# A nanobody against the UPF0235 protein CMH61_00180

The target is CMH61_00180, a UPF0235 protein from the DPANN group of archaea, or possibly one domain of it. Its binding site brings together an early helix, loop and strand residues, and the end of the chain.

Target sequence: MSINLSKYITNSTLKVRVVPNSSRTELVEENNQLKLYLKSVPEKGKANRELVRYFRRCLKLSVEIISGKTSRNKVLRIL

Starting nanobody: QVQLVESGGGLVQAGGSLRLSCAASGITSEIGNMAWYRQDPGKQRALVARIYRGGLPLYDDSVKGRFTISRDNAKNTVHLQMNSLKPEDTAVYYCNAFSLRDREEYWGQGTQVTVSS

Computed backbone of the complex, before any changes:
């Protein structure tokens, strides 16, 4: 079942909670929040690059992280 | 540089339909989101609908269920199908696109939509 991303987009921004060091890369919806599992270790920069690549390749969305670059709670701007 | 040209505006009776089209030309290799805005006299342009490269649409609440935005990435065109039009939809409609290459937004010159009661 696909996620309706439009309900999470406000003013071209999207909030997501990242779970690094996971066995999979997958966006899920839990309790009306977006959670993104990433395979990357929680090393600065690696999870962020995987996040951007995932959105571009799998969701066809070009994003940039505008808040939370060192936090699991990220705010993305959709371009 | 990107140039945007709107078409499809005009006069229509309430309850009718119009299809707006916008074609991008110039350096169009990496167009990001595209959008339709409207402008009422004396007011700032307001978002009507936006569509991202992958086809995800967003709508202002006032047009949900009545308007459909779509795009053709190969032709760099965006369309707004406007159904069940109301006199309140009367405005100048502007095409907008964000160039990922230029990291700038571009605007068309606008097309008038007039809905008569």
């Amino acid at each position: 079942m696909s996620i309706n991303l439009s309900k999470y987009i406000t003013n071209s921004t999207l909030k997501v909670r990242v779970v690094p060091n996971s066995s999979r890369t997958e966006l899920v919806e839990e309790n009306n929040q977006l959670k993104l599992y990433l395979k990357s270790v929680p090393e600065k920069g690696k999870a962020n690059r995987e996040l951007v690549r995932y959105f571009r390749r799998c969701l066809k969305l070009s994003v940039e992280i505008i808040s939370g670059k060192t936090s699991r709670n990220k705010v993305l701007r959709i371009l | 540089q990107v140039q945007l040209v709107e078409s499809g505006g005009g006069l229509v009776q309430a309850g009718g339909s119009l299809r707006l089209s916008c074609a991008a030309s110039g350096i169009t290799s990496e167009i990001g989101n595209m959008a339709w805005y409207r402008q009422d006299p004396g007011k700032q342009r307001a978002l009507v609908a936006r569509i991202y490269r992958g086809g995800l649409p967003l709508y202002d609440d006032s047009v949900k269920g009545r308007f459909t935005i779509s795009r053709d990435n190969a032709k760099n065109t965006v369309h707004l199908q406007m159904n069940s039009l109301k006199p309140e939809d009367t405005a100048v409609y502007y095409c907008n696109a964000f160039s990922l290459r230029d990291r700038e937004e571009y605007w068309g010159q606008g097309t008038q939509v007039t809905v008569s009661s």

Numbering is sequential along each chain, not by an antibody scheme. All structures and outcomes here are computed, and only experiments could confirm them. Each trial changes the template, meaning the best design so far. Residues belong to the nanobody unless marked as the target's.

## CDR2 and its surroundings

Which way does affinity move with R50T/G54A/L58F/R103M? Sharply downward, by prediction. In the template, CDR2's R50 grazes target S12, G54 forms a backbone hydrogen bond with target K60, and L58 rests on target S6 and I9. In CDR3, R103 makes a salt bridge with target E64, which uncharged methionine cannot replace. The variant has no reliable pose, so the loss cannot be traced to one change.

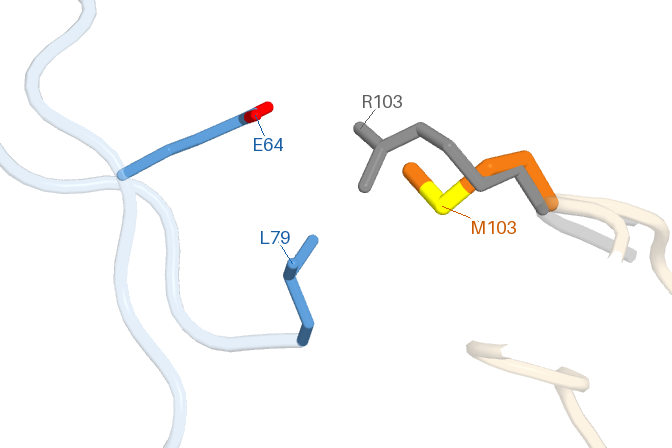
R103M beside target E64 and L79, with the old side chain gray, the new one orange and target residues blue. Throughout, dashed lines are the polar contacts of just the one model drawn; the text counts only contacts that most of the models share.

Does Y52R/G54S/L56G improve the fit to the target? No, predicted binding is far worse. Y52 hydrogen-bonds to target S12 and lies against target L61 and I78, while L56 also covers target L61. Putting a charge at one position and deleting the side chain at the other plausibly spoils this hydrophobic patch, though G54S may contribute. No convincing complex emerges.

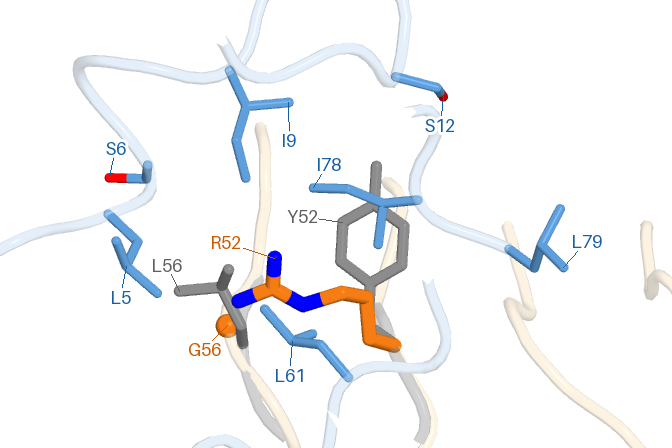
Y52R and L56G near target I9, S12, L61 and I78.

Could Y52R alone give the target a stronger partner than the template? No, a much weaker one is predicted. The nanobody adopts a different pose, in which arginine only brushes target K60 and the tyrosine's contacts are gone. A flexible, charged side chain seems a poor substitute for a ring against leucine and isoleucine.

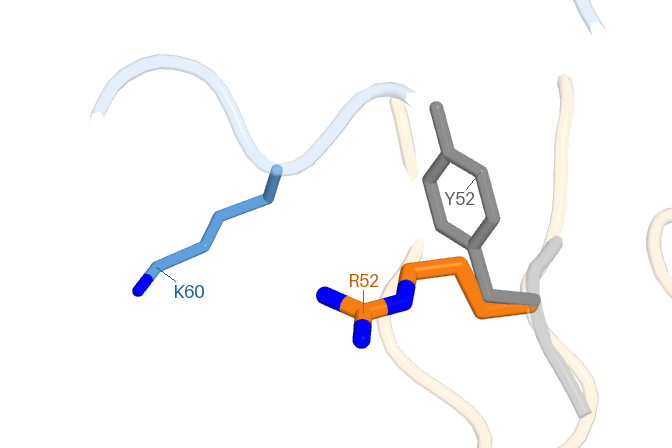
Y52R with target K60.

Where does G54A/L56M/L58F/L100G take the affinity? Far down, in the model. The changes touch G54's backbone link, the CDR2 leucines over target S6, I9 and L61, and CDR3's L100, which sits against target S62 and L79. Glycine leaves no side chain to do L100's work, but without a trustworthy pose the cause stays open.

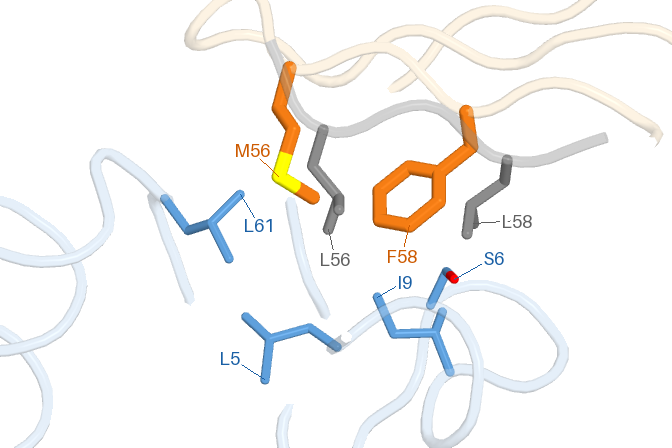
L56M and L58F near target L5, S6, I9 and L61.

Does R53K make the surfaces more complementary? No, predicted binding is about the same. In CDR2, R53 only skims target K60, and lysine makes no lasting contact. The charge is preserved and there is probably little contact to lose. The starting design remains the template.

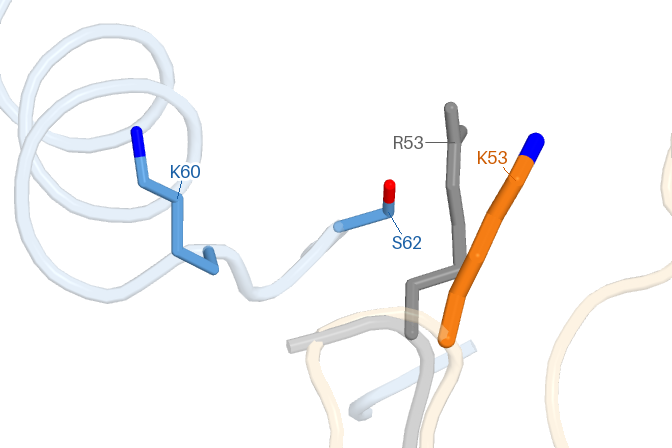
R53K near target K60 and S62.

## Around the target's terminal leucine and nearby loops

Would G32D/N33M/Y52M/R53L make a stronger partner? No, the computed result is far weaker. In CDR1, G32 lightly touches target L79 and N33 rests against it. Aspartate would bring a negative charge near that leucine, while Y52M removes both the ring and its hydrogen bond to target S12. Either could matter, but the model finds no dependable pose to examine.

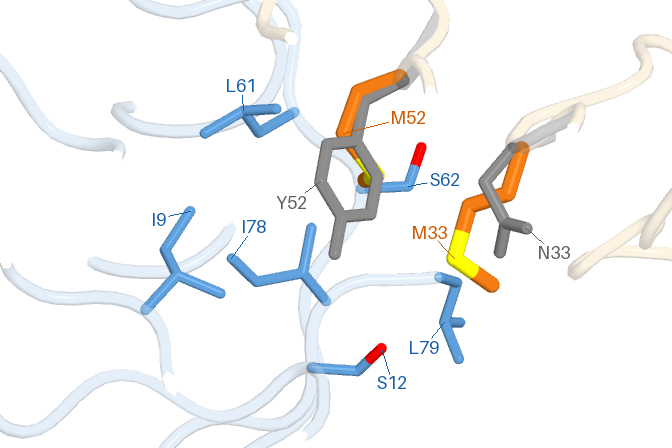
Y52M and N33M near target S12, L61, I78 and L79.

In which direction does G32Q/G54S/F98Y push affinity? The prediction falls steeply. G32 and CDR3's F98 both border target L79, and G54 bonds to the backbone of target K60. All three residues grow, so crowding is conceivable, but no settled complex is found to show where.

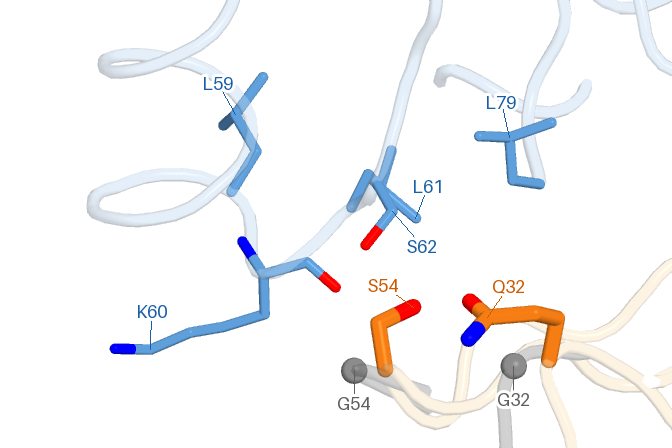
G54S and G32Q near target K60, L61 and L79.

Does M34Y/L58V/F98Y improve the match at the interface? Yes, predicted binding improves, and this becomes the template. The shorter V58 keeps the contact with target I9, though it no longer packs against target S6. Y98 lies on target L79 as phenylalanine did, and CDR1's position 34 has no steady contact before or after. R50 gains a hydrogen bond to target S12, which may explain some of the benefit, but no single change can be credited. F98Y, also present in the previous trial, is evidently tolerated in this company.

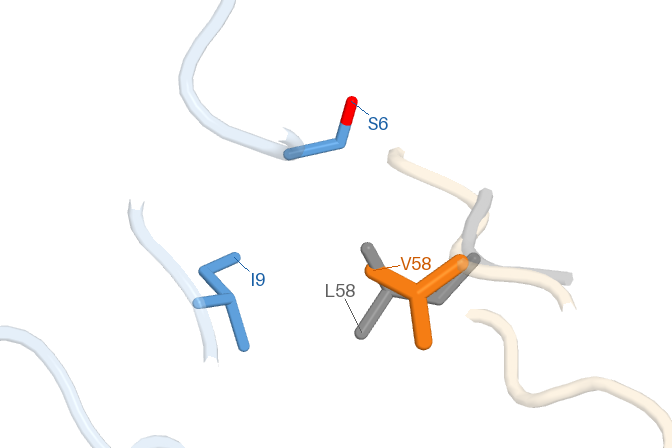
L58V beside target S6 and I9.

Is the G54A/Y98Q/L100A/D102N variant a stronger partner? No, it is expected to be much weaker, and it has no reliable pose. Y98Q and L100A both strip hydrophobic surface from around target L79, a likely cost. G54A also alters the residue bonded to target K60, whereas CDR3's D102 has no regular contact to lose.

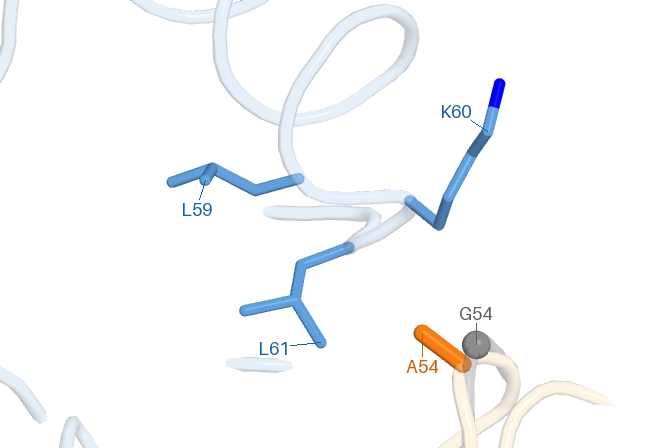
G54A near target L59, K60 and L61.

How does affinity respond to Y52M/P57S/V58L/L100S? It drops heavily in the calculation, and the pose becomes uncertain. V58L restores the starting residue next to target I9, and P57 only grazes target S6. Losing the ring over target L61 and I78, or the leucine against target L79, looks more serious, though neither is isolated.

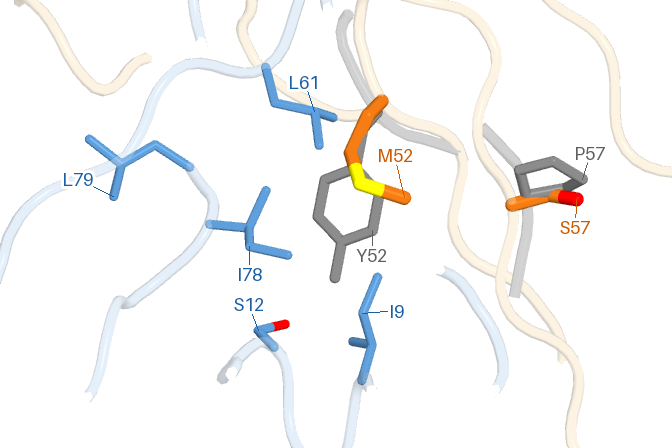
Y52M and P57S near target I9, S12, L61 and I78.

Does G32A give a better fit? No, predicted binding worsens. Alanine's methyl group turns a glancing touch on target L79 into real packing, and Y52 now reaches that leucine too. However, R50 loses its hydrogen bond to target S12. The extra bulk may nudge the interface enough to cost more than the new contacts return.

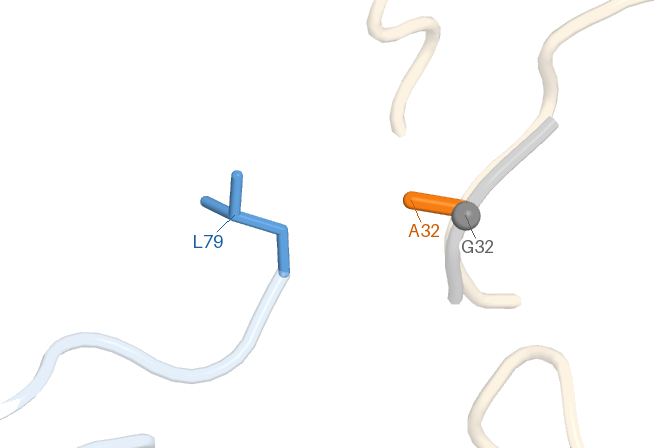
G32A beside target L79.

Might N33Y/Y52Q/L100H give the target a stronger partner? No, the model gives a far weaker one, with no clear placement. N33 and L100 flank target L79, and both become rings. Meanwhile, polar glutamine replaces the ring over target L61 and I78. Crowding and lost hydrophobic contact are both plausible.

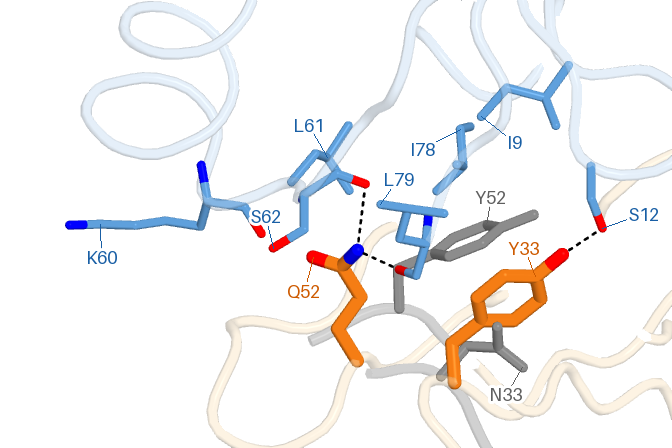
Y52Q and N33Y near target S12, L61, I78 and L79.

Which way does G32M/Y52K/L100S shift affinity? A long way down, by prediction, with no credible pose. Lysine at 52 echoes the arginine that did poorly alone. Methionine adds bulk where even alanine was unfavorable, and serine gives up much of L100's surface against target S62 and L79.

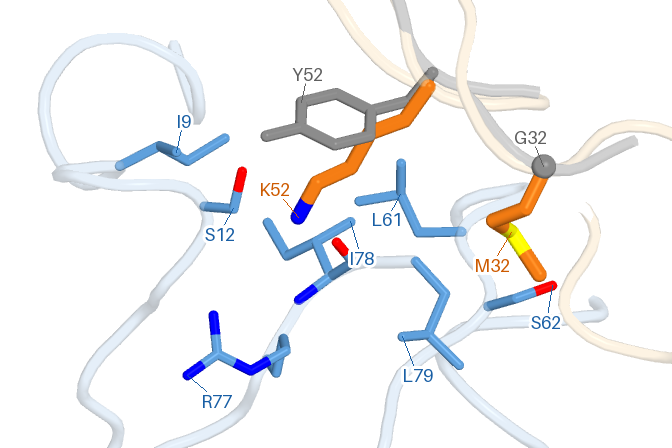
Y52K and G32M near target L61, I78 and L79.

## The CDR2 turn and its neighbors

Does R53L improve complementarity? Yes, modelled binding improves, and the change joins the template. Arginine only brushes target K60 and S62 here, whereas leucine packs against target R56. CDR1's E30 also gains a salt bridge with that target arginine. Since lysine made no difference, the benefit may come from removing a positive charge near the target's own, from the new packing, or from both.

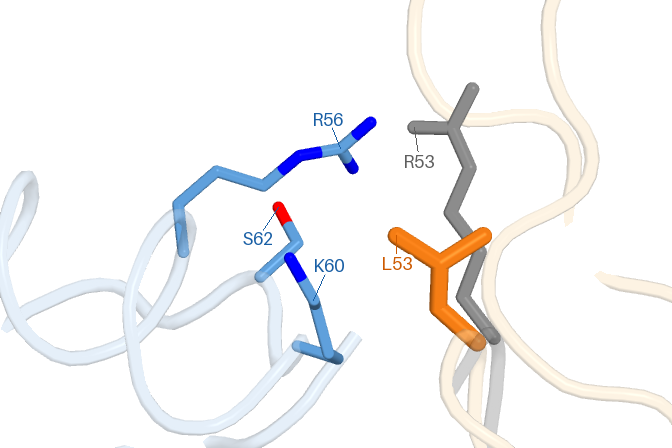
R53L with target R56, K60 and S62.

Does G32T/R50N/L53Q produce a stronger partner than the template? No, a far weaker one is predicted. Asparagine may be too short to keep R50's hydrogen bond to target S12. Glutamine replaces the leucine on target R56, and threonine adds bulk beside target L79. With no dependable pose, these explanations cannot be separated.

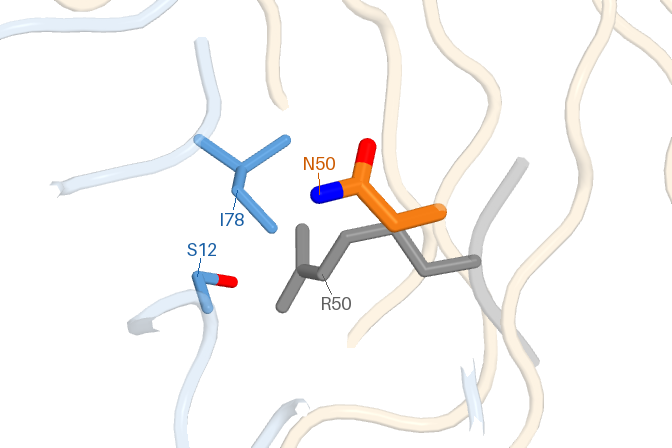
R50N near target S12 and I78.

Where does affinity go with S29G/Y52F/L53G/G54E? Upward, by prediction, making this the new template. F52 lacks the hydroxyl that bonded to target S12, but packs against target I9, S12 and I78. G53 gives up the contact with target R56 and only skims target K60 and L61. E54 trades the backbone hydrogen bond for packing against target K60, where its opposite charge may also help. CDR1's position 29 makes no steady contact either way.

Further along CDR2, L56 gains contacts with target S6 and I9, and P57 forms a backbone hydrogen bond to target S6, while V58 loses a contact with that serine. The loop seems to settle against the target's helix, but the gain belongs to the changes as a group.

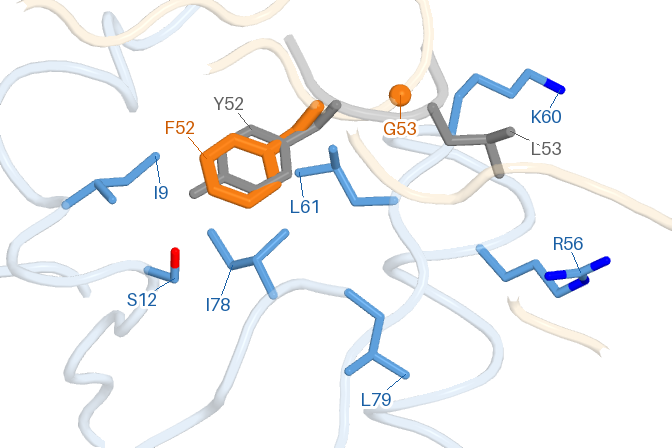
Y52F and L53G near target I9, S12, R56, K60 and I78.

## CDR1 and CDR3 at the end of the target chain

Does N33W sharpen the fit? No, computed binding is far worse. Asparagine rests on target L79, but tryptophan lies against target I9 and I78 in a shifted pose. F52 covers those residues in the template, so the large ring probably disturbs an arrangement that already suits the site.

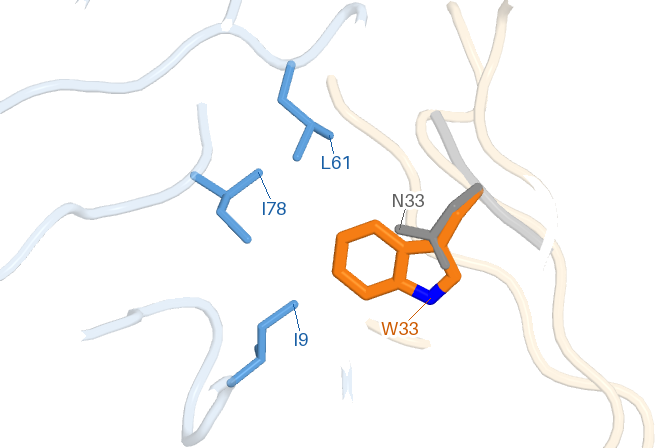
N33W with target I9, L61 and I78.

Could G32V/Y98F/L100I/R103E yield a stronger partner? No, the prediction is much weaker, without a reliable pose. Y98F and L100I are chemically mild changes beside target L79, but valine adds branched bulk at 32. R103E puts a negative charge opposite target E64 in place of a salt bridge. Repulsion is a reasonable suspect, although it is not tested alone.

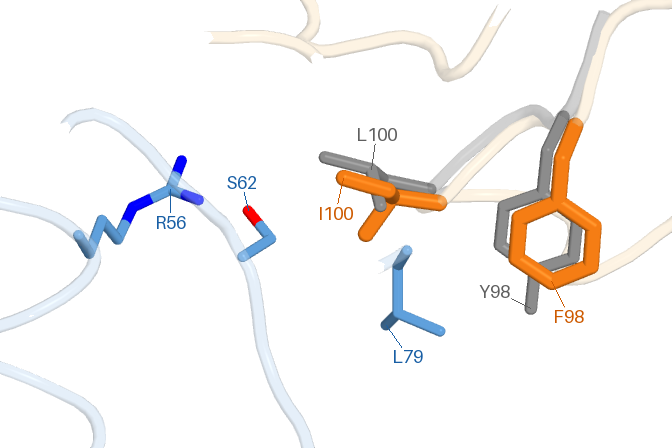
L100I and Y98F near target R56, S62 and L79.

## What the target wants from a binder

The best design overall carries S29G/M34Y/Y52F/R53G/G54E/L58V/F98Y. It is predicted to bind far better than the starting nanobody, with a confidently modelled interface.

Final nanobody: QVQLVESGGGLVQAGGSLRLSCAASGITGEIGNYAWYRQDPGKQRALVARIFGEGLPVYDDSVKGRFTISRDNAKNTVHLQMNSLKPEDTAVYYCNAYSLRDREEYWGQGTQVTVSS

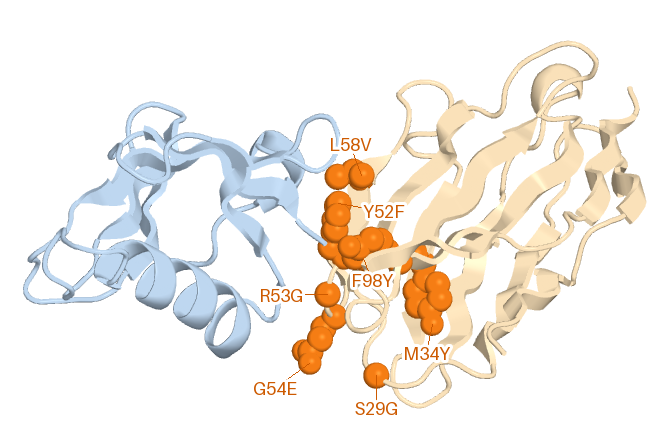
The final complex, with the target pale blue, the nanobody pale orange and side chains that differ from the start as orange spheres.

The predictions favor a largely hydrophobic CDR2 face: an aromatic ring at 52 against target I9, S12 and I78, leucine at 56 over target L5, S6, I9 and L61, and valine at 58 on target I9. Hydrogen bonds from R50 to target S12 and from P57's backbone to target S6 accompany this packing. The turn is more adaptable. Leucine beats arginine at 53, and glycine there works alongside glutamate at 54, which meets target K60.

Around target L79, the favored designs keep glycine at 32, a compact asparagine at 33, an aromatic residue at 98 and leucine at 100. A positive R103 pairs with target E64.

The clearest things to avoid, each predicted to hurt on its own, are arginine at 52, tryptophan at 33 and even alanine at 32. Every variant that alters R50, L56, L100 or R103 also fares poorly, but always alongside other changes, so the case for keeping those residues is less direct.